The target was a saposin B-type domain-containing protein from Elapidae.

Target sequence: PHLVCDICKKVVQLAENMVENNNTEEQIIHQMVNVCYMLPHEVIPQCRDFVNSYGMAVLIMLLDATKPESVCIRFHFCPEDVSLSTSRCSYLFYIFCL

Starting nanobody (VHH), numbered sequentially along its chain: QVQLQESGGGLVQAGGSLRLSCAASRSLDDRAAINWYRQPPGMQRELVATIFPNDITNYADSVKGRFTISRDRARNTVYLQMNSLKPEDTGVYYCNARVLGDYSVRLRDYWGQGTQVTVSS

Co-folded model of the target and the binder:
Amino acid sequence: PHLVCDICKKVVQLAENMVENNNTEEQIIHQMVNVCYMLPHEVIPQCRDFVNSYGMAVLIMLLDATKPESVCIRFHFCPEDVSLSTSRCSYLFYIFCL
Amino acid sequence: QVQLQESGGGLVQAGGSLRLSCAASRSLDDRAAINWYRQPPGMQRELVATIFPNDITNYADSVKGRFTISRDRARNTVYLQMNSLKPEDTGVYYCNARVLGDYSVRLRDYWGQGTQVTVSS
């Protein structure tokens, strides 16, 4: 459960930055897939499945002005507690805890 | 090009129910957010509900628990089931599709003509 939440947050953060930088749909989807290959080997298939299943929905929600922090909550992968999101550290997303 | 046509509006007593329909002229293929907006008399248009790809939904606080957005992909139709209606729900309800366009990360807006909902006390 926390693993999928962490994957979702990483993908949403990437997509938000790319939308703000006027990247194309193709560029954003491509980079969502690429970010999966930067994760530990055992997690890559789950990350690819997430991007394949939800990547377009992430993009559309961000373009429709959904707050990035709300996207993963609406998928029901992450809890709605803001304090938990700042205290959640995993080996996959250690850099975001700093 | 997408044409949207709303139906199902009317006069209903407070506490009643209505179901609005928004028929699209073609499939939107999970490349769109479909919205219901409403414009109360003398007020600005406001977002009521949204359905995203993978049927993810969002609602305005004022309608949570009373309204449900859903869709029938075979009919290219999105529904707004409105229960426990209140006089403050009165207004013109508009269907809006925000469709991902070609070549850039932009959503194109398509609007229906609106359907009147009047809730009497």

All structures and all changes in binding described here came from computation, and none was checked by experiment.

The first design combined the binder mutations p.Thr50Val in CDR2 and p.Leu107Met in CDR3, and was predicted to impair binding severely. In the starting nanobody, Thr50 only grazed target Asp64, while Leu107 rested against target Leu63 and Asp64. Valine removed a hydroxyl near an acid, and methionine replaced a branched side chain with a more flexible one. Either could have mattered, but the variant could not be placed reliably. The starting nanobody remained the parent sequence.

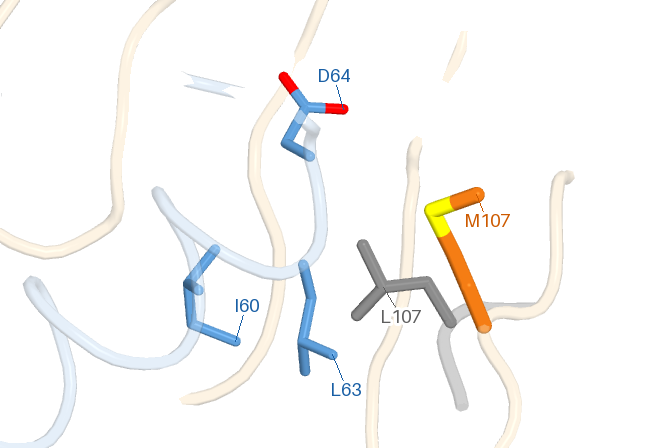
The p.Leu107Met variant is overlaid on the parent pose near target Ile60, Leu63 and Asp64, with the old side chain gray, the new one orange and target residues blue. Throughout, dashed lines are the polar contacts of just the one model drawn; the text goes by what most predictions agree on, which may be fewer bonds.

Two CDR2 mutations, p.Asn54Tyr and p.Asn58Trp, were together predicted to impair binding. Binder Asn54 had hydrogen-bonded to the backbone of target Ser53, and Asn58 had leaned on target Arg74. The aromatic replacements may have been too bulky for sites occupied by small amides, although no dependable pose emerged to show this.

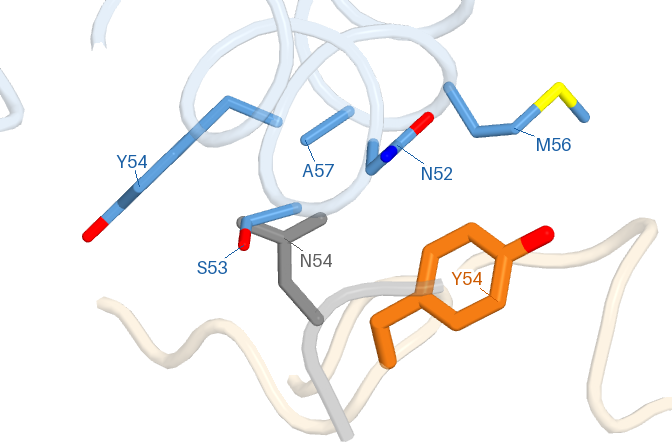
Binder p.Asn54Tyr is shown beside target Asn52, Ser53 and Tyr54.

On its own, p.Phe52Asp in CDR2 was predicted to impair binding greatly. The binder's phenyl ring had lain against target Met61 and Asp64. The new binding mode was uncertain, but aspartate probably cost hydrophobic contact with the methionine while bringing a negative charge close to another acid.

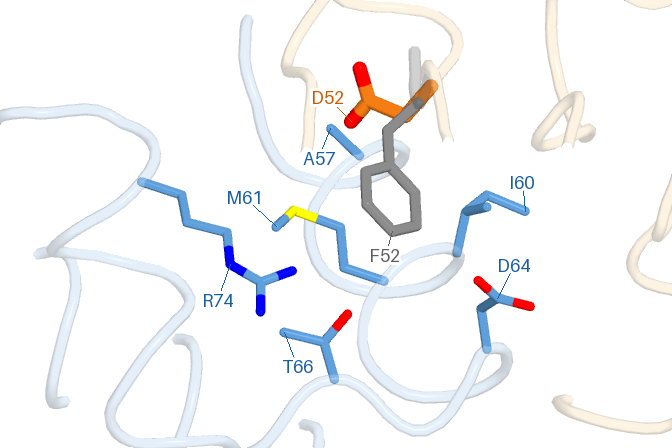
Binder p.Phe52Asp is superimposed on the parent pose near target Ile60, Met61 and Asp64.

Pairing p.Asn58Ser in CDR2 with p.Arg98Leu in CDR3 was also predicted to impair binding sharply. Binder Asn58 had touched target Arg74, and Arg98 had formed a salt bridge with target Asp64. Leucine cannot pair with a carboxylate, which offered a plausible explanation. With two mutations and no trustworthy pose, however, the shorter serine could not be excluded as a cause.

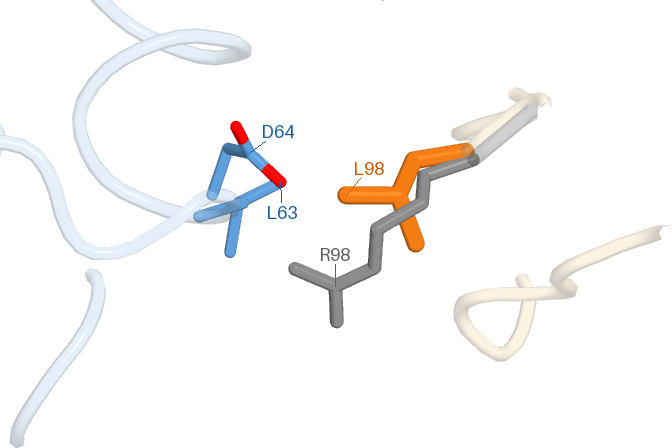
Binder p.Arg98Leu is overlaid on the parent pose beside target Leu63 and Asp64.

The single CDR3 mutation p.Leu100Val was predicted to improve binding. Leucine had contacted target Glu25 and Ile60; valine kept both and added Met56 and Leu63 as the nanobody shifted. Binder Ala33 now reached target Ile60, and binder Phe52 exchanged target Asp64 for Ala57 and Phe75. Binder Pro53 and Ile56 lost their respective contacts with target Ala57 and Met61. The shorter side chain may have let the loops settle more snugly onto the hydrophobic helical surface. This design became the parent sequence.

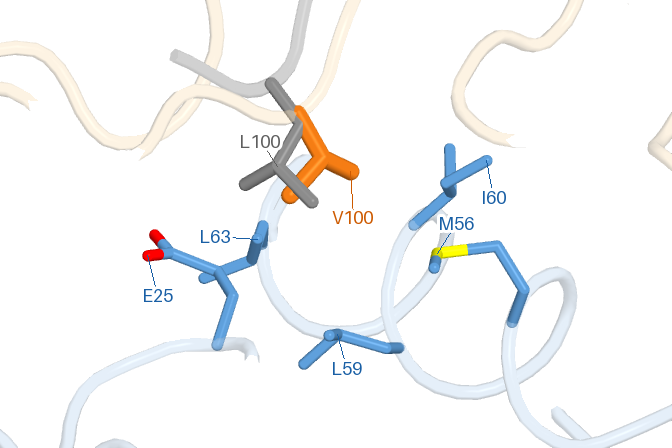
Binder p.Leu100Val is shown among target Glu25, Met56, Ile60 and Leu63.

The next design, p.Ala32Pro in CDR1 with p.Gly101Arg in CDR3, was predicted to impair binding substantially. Binder Ala32 had only brushed target Ile60, and Gly101 had only brushed target Glu25. Such faint contacts did not explain the result, and the variant's placement was unresolved. Proline restricts the backbone and glycine frees it, so either substitution might have distorted a loop.

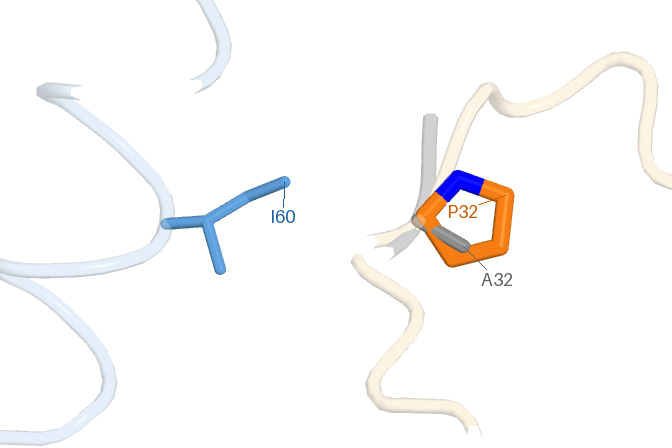
Binder p.Ala32Pro is superimposed on the parent pose next to target Ile60.

A design carrying p.Arg31Phe in CDR1 and the reversion p.Val100Leu was predicted to impair binding severely, and no reliable complex was obtained. The reversion gave up the valine's fit against target Glu25, Met56, Ile60 and Leu63. Binder Arg31 only skimmed target Met56 and Ile60 in the parent, though it had paired with Glu25 in the starting complex. Since the starting nanobody had docked with Leu100, the phenylalanine probably added a penalty of its own.

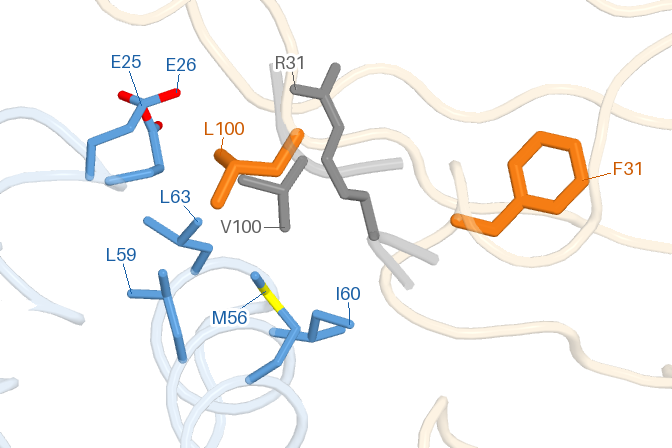
Binder p.Arg31Phe and p.Val100Leu are overlaid on the parent pose near target Glu25, Met56, Ile60 and Leu63.

Within CDR3, p.Asp102Glu with p.Arg106Tyr was predicted to impair binding markedly. Binder Asp102 had no persistent partner, whereas Arg106 hydrogen-bonded to the backbone of target Val19 and Asn23 and lay against Val19 and Leu63. Tyrosine cannot reproduce arginine's spread of hydrogen-bond donors. That may have been the cost, but the variant's pose was uncertain and neither mutation was tested alone.

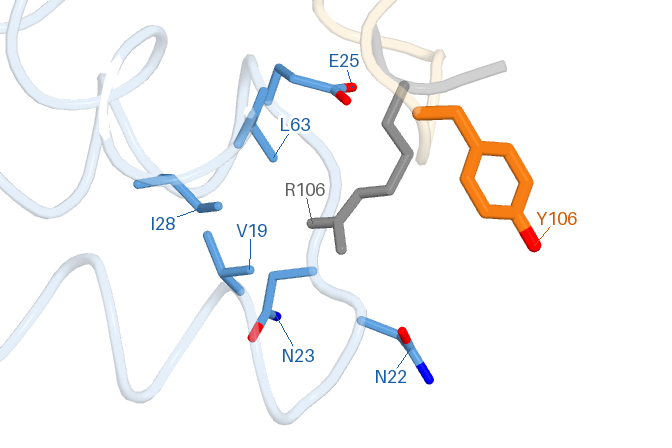
Binder p.Arg106Tyr is superimposed on the parent pose near target Val19, Asn23 and Leu63.

The CDR2 pair p.Asn54Gly and p.Ile56Leu was predicted to improve binding. Glycine surrendered the asparagine's hydrogen bonds to the backbone of target Asn52 and Ser53, keeping only slight contact with Ser53 and Tyr54. Leucine retained the isoleucine's contacts with target Tyr54 and Phe75 and also reached Phe77.

The nanobody shifted again, bringing binder Phe52, Pro53 and Val105 against target Ile60, Ala57 and Leu63, respectively. Binder Val100 left target Leu63, and binder Arg106 left target Val19. Better hydrophobic packing may have outweighed the lost hydrogen bonds, though the credit belonged to the pair. Both mutations entered the parent sequence.

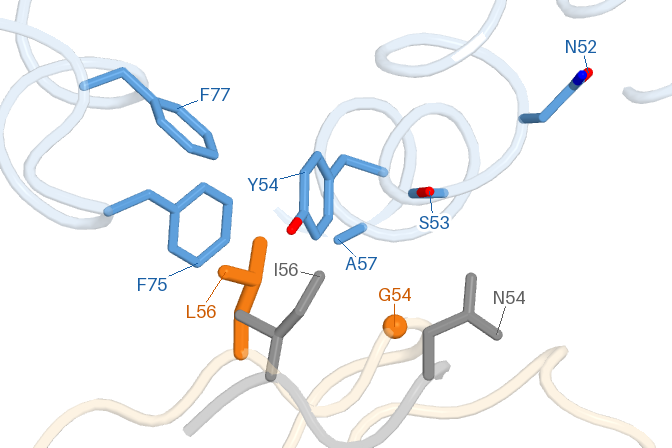
Binder p.Asn54Gly and p.Ile56Leu are shown with target Ser53, Tyr54, Phe75 and Phe77.

Introducing p.Pro53Phe in CDR2 and p.Leu107Tyr in CDR3 was predicted to impair binding greatly. Binder Pro53 had nestled against target Met56, Ala57 and Ile60, and Leu107 against target Ile60, Leu63 and Asp64. No convincing arrangement was found for the variant. Large rings may have crowded these sites, and losing proline may also have loosened CDR2.

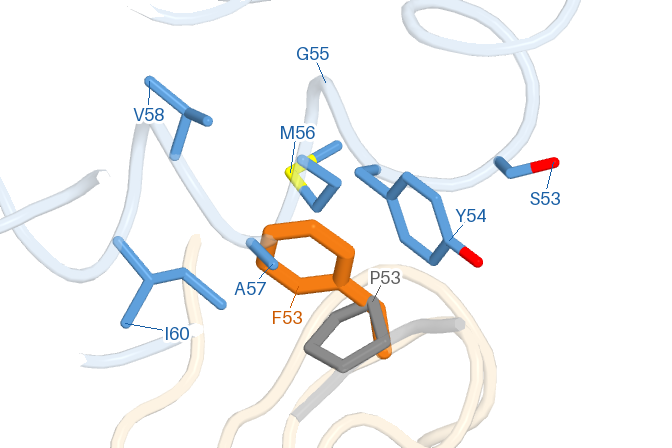
Binder p.Pro53Phe is overlaid on the parent pose near target Met56, Ala57 and Ile60.

Together, p.Tyr103Gly and p.Val105Ala in CDR3 were predicted to improve binding. Binder Tyr103 had made only marginal contact with target Thr24. Val105 had touched target Thr24, Ile28, Leu59 and Leu63, of which alanine kept only Leu63. In exchange, the backbone of binder Gly103 and Ser104 formed hydrogen bonds with target Glu25. Removing bulk plausibly allowed the loop's main chain to approach this acid. Both mutations were carried into the new parent sequence.

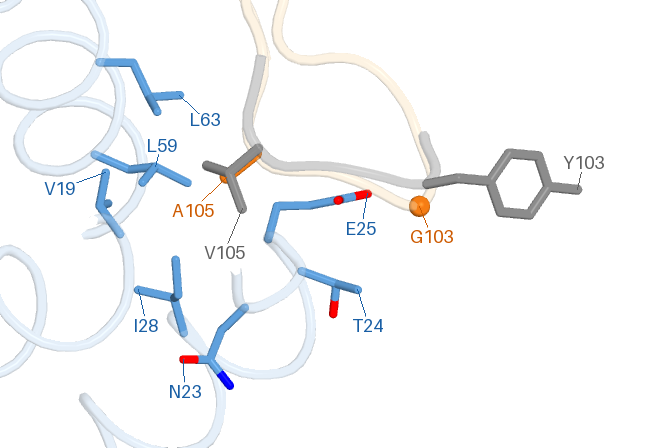
Binder p.Tyr103Gly and p.Val105Ala are shown with target Thr24, Glu25, Ile28 and Leu63.

When p.Gly54Arg in CDR2 was combined with p.Leu107Tyr in CDR3, the design was predicted to impair binding strongly. Arg54 made fuller contact with target Ser53 and Tyr54 than glycine had, but Tyr107 only grazed target Leu63 and lost the leucine's contacts with Ile60 and Asp64. The backbone bonds from binder Gly103 and Ser104 to target Glu25 also disappeared, suggesting that CDR3 had been displaced.

Several apparent gains did not compensate. Binder Asn58 and Val100 settled against target Arg74 and Leu63, respectively, binder Arg106 bonded to the backbone of target Val19, and binder Asp102 was no longer near the like charge of target Glu25.

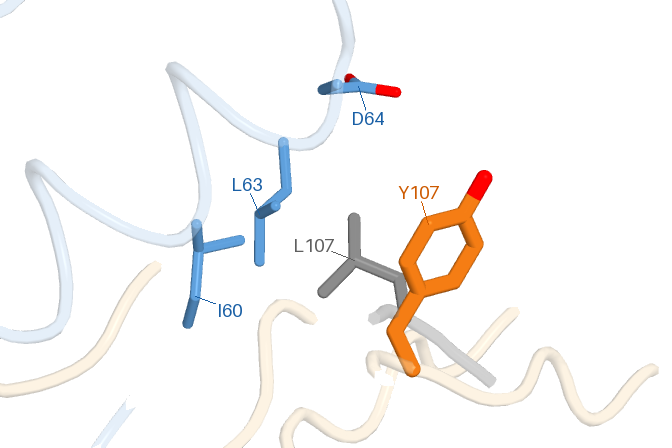
Binder p.Leu107Tyr is shown beside target Ile60, Leu63 and Asp64.

The combination of p.Arg31Glu in CDR1 and p.Gly101Ile in CDR3 was predicted to impair binding. In this parent, binder Arg31 formed a salt bridge with target Glu25; glutamate lost it and merely skimmed target Met56 and Ile60. Ile101 found no steady partner where glycine had brushed target Glu25, and binder Asn58 lost a hydrogen bond to target Arg74. Reversing the charge near an acid was a likely contributor, although it was not isolated.

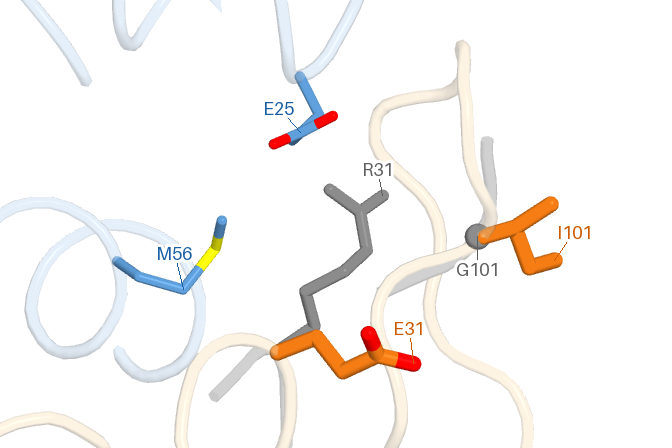
Binder p.Arg31Glu and p.Gly101Ile are shown with target Glu25 and Met56.

The CDR2 mutation p.Gly54Ser alone was predicted to impair binding severely. Serine sat against target Tyr54, whereas glycine had lightly touched Ser53 and Tyr54, and binder Asn58 lost a hydrogen bond to target Arg74. These modest changes hardly accounted for so large an effect. The loop may have needed a backbone conformation that is easy for glycine and accessible to the original asparagine, but less comfortable for most other residues.

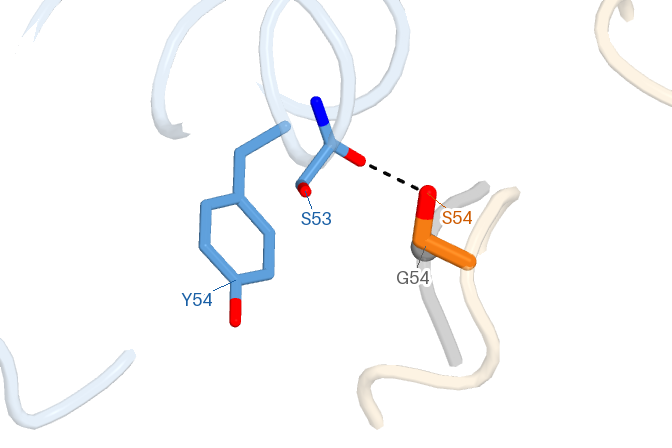
Binder p.Gly54Ser is shown next to target Ser53 and Tyr54.

Mutating adjacent CDR2 residues, p.Phe52Met and p.Pro53Leu, was predicted to impair binding heavily and left the docking uncertain. Binder Phe52 had spanned target Ala57, Ile60, Met61 and Phe75, with Pro53 alongside on target Met56, Ala57 and Ile60. Both replacements were hydrophobic, so the shape and rigidity of the original rings probably mattered as well.

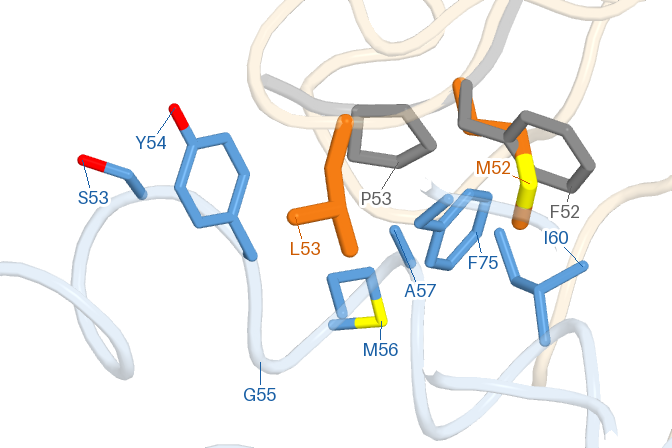
Binder p.Phe52Met and p.Pro53Leu are superimposed on the parent pose near target Met56, Ala57, Ile60 and Phe75.

With p.Arg31Gln in CDR1 and p.Pro53Leu in CDR2, the design was predicted to impair binding greatly, and the nanobody adopted a different pose. Binder residue 31 exchanged its salt bridge with target Glu25 for a hydrogen bond to the target's own Gln31. Binder residue 53 left target Met56, Ala57 and Ile60 for Lys10, Val35 and Leu39. These new contacts probably reflected a poorer fit at the original site.

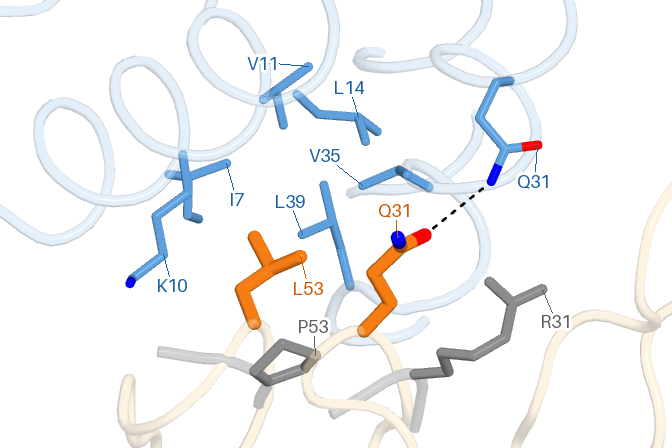
The mutations p.Arg31Gln and p.Pro53Leu are shown with the parent binder overlaid on the new pose, near target Lys10, Gln31, Val35 and Leu39.

Tested by itself, p.Asn58Trp in CDR2 was predicted to impair binding. Binder Asn58 had hydrogen-bonded to both the backbone and the side chain of target Arg74, while tryptophan simply lay against that residue. An indole can stack with arginine, but here this seemed a poor substitute for the amide's directed bonds.

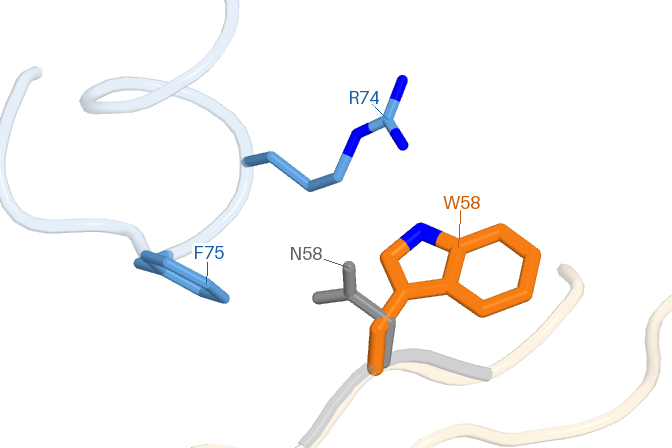
Binder p.Asn58Trp is shown beside target Arg74 and Phe75.

The pairing of p.Arg31Lys in CDR1 with p.Phe52Val in CDR2 was predicted to impair binding. Lysine preserved the salt bridge with target Glu25. Valine retained target Ala57 and Phe75 but no longer reached Ile60 or Met61. Binder Asn58 gained contact with target Phe75 while losing a hydrogen bond to Arg74; binder Ala33 left target Ile60, and binder Gly103 lost its bond to target Glu25. An underfilled hydrophobic site was the likelier explanation, though lysine could have contributed.

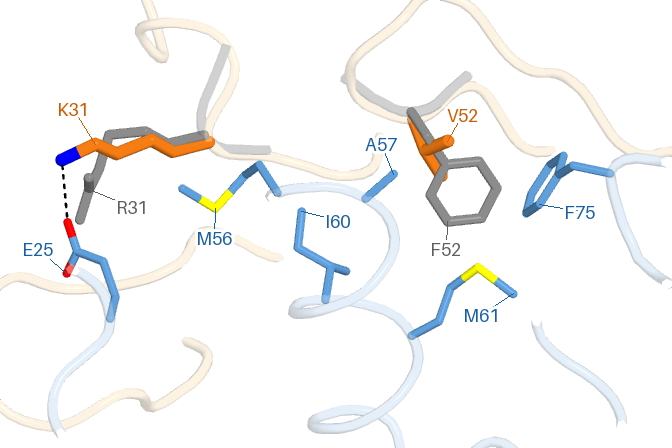
Binder p.Arg31Lys and p.Phe52Val are shown with target Glu25, Ala57, Ile60, Met61 and Phe75.

The best design overall carried p.Asn54Gly, p.Ile56Leu, p.Leu100Val, p.Tyr103Gly and p.Val105Ala. It was predicted to improve binding greatly over the starting nanobody, and its interface was modelled with confidence.

Final sequence: QVQLQESGGGLVQAGGSLRLSCAASRSLDDRAAINWYRQPPGMQRELVATIFPGDLTNYADSVKGRFTISRDRARNTVYLQMNSLKPEDTGVYYCNARVVGDGSARLRDYWGQGTQVTVSS

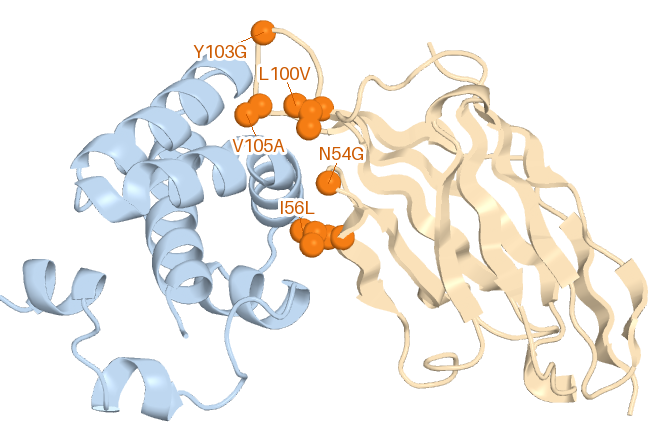
The whole final complex is shown with the target pale blue, the binder pale orange and the side chains that differ from the start as orange spheres.

The predictions favored close hydrophobic coverage of the target surface formed by Met56, Ala57, Ile60, Met61 and Leu63. On the binder, this meant an aromatic Phe52, a rigid Pro53, a small Ala33 and aliphatic Val100 and Leu107, with Leu56 reaching target Tyr54, Phe75 and Phe77. Around this core they favored matched polar groups: positive side chains at binder positions 31 and 98 for target Glu25 and Asp64, and a small amide at binder position 58 for target Arg74. Glycine suited binder position 54, and the small Gly103 and Ala105 together accompanied backbone hydrogen bonding to target Glu25.

The predictions disfavored acids at binder positions 31 and 52, bulky replacements at 53, 58 and 107, loss of the ring at 52 or the charge at 98, and even serine in place of Gly54. Several of these cautions rested only on paired mutations. Overall, the modelled gains came with smaller or reshaped side chains, while every design that introduced a new aromatic ring was predicted to impair binding.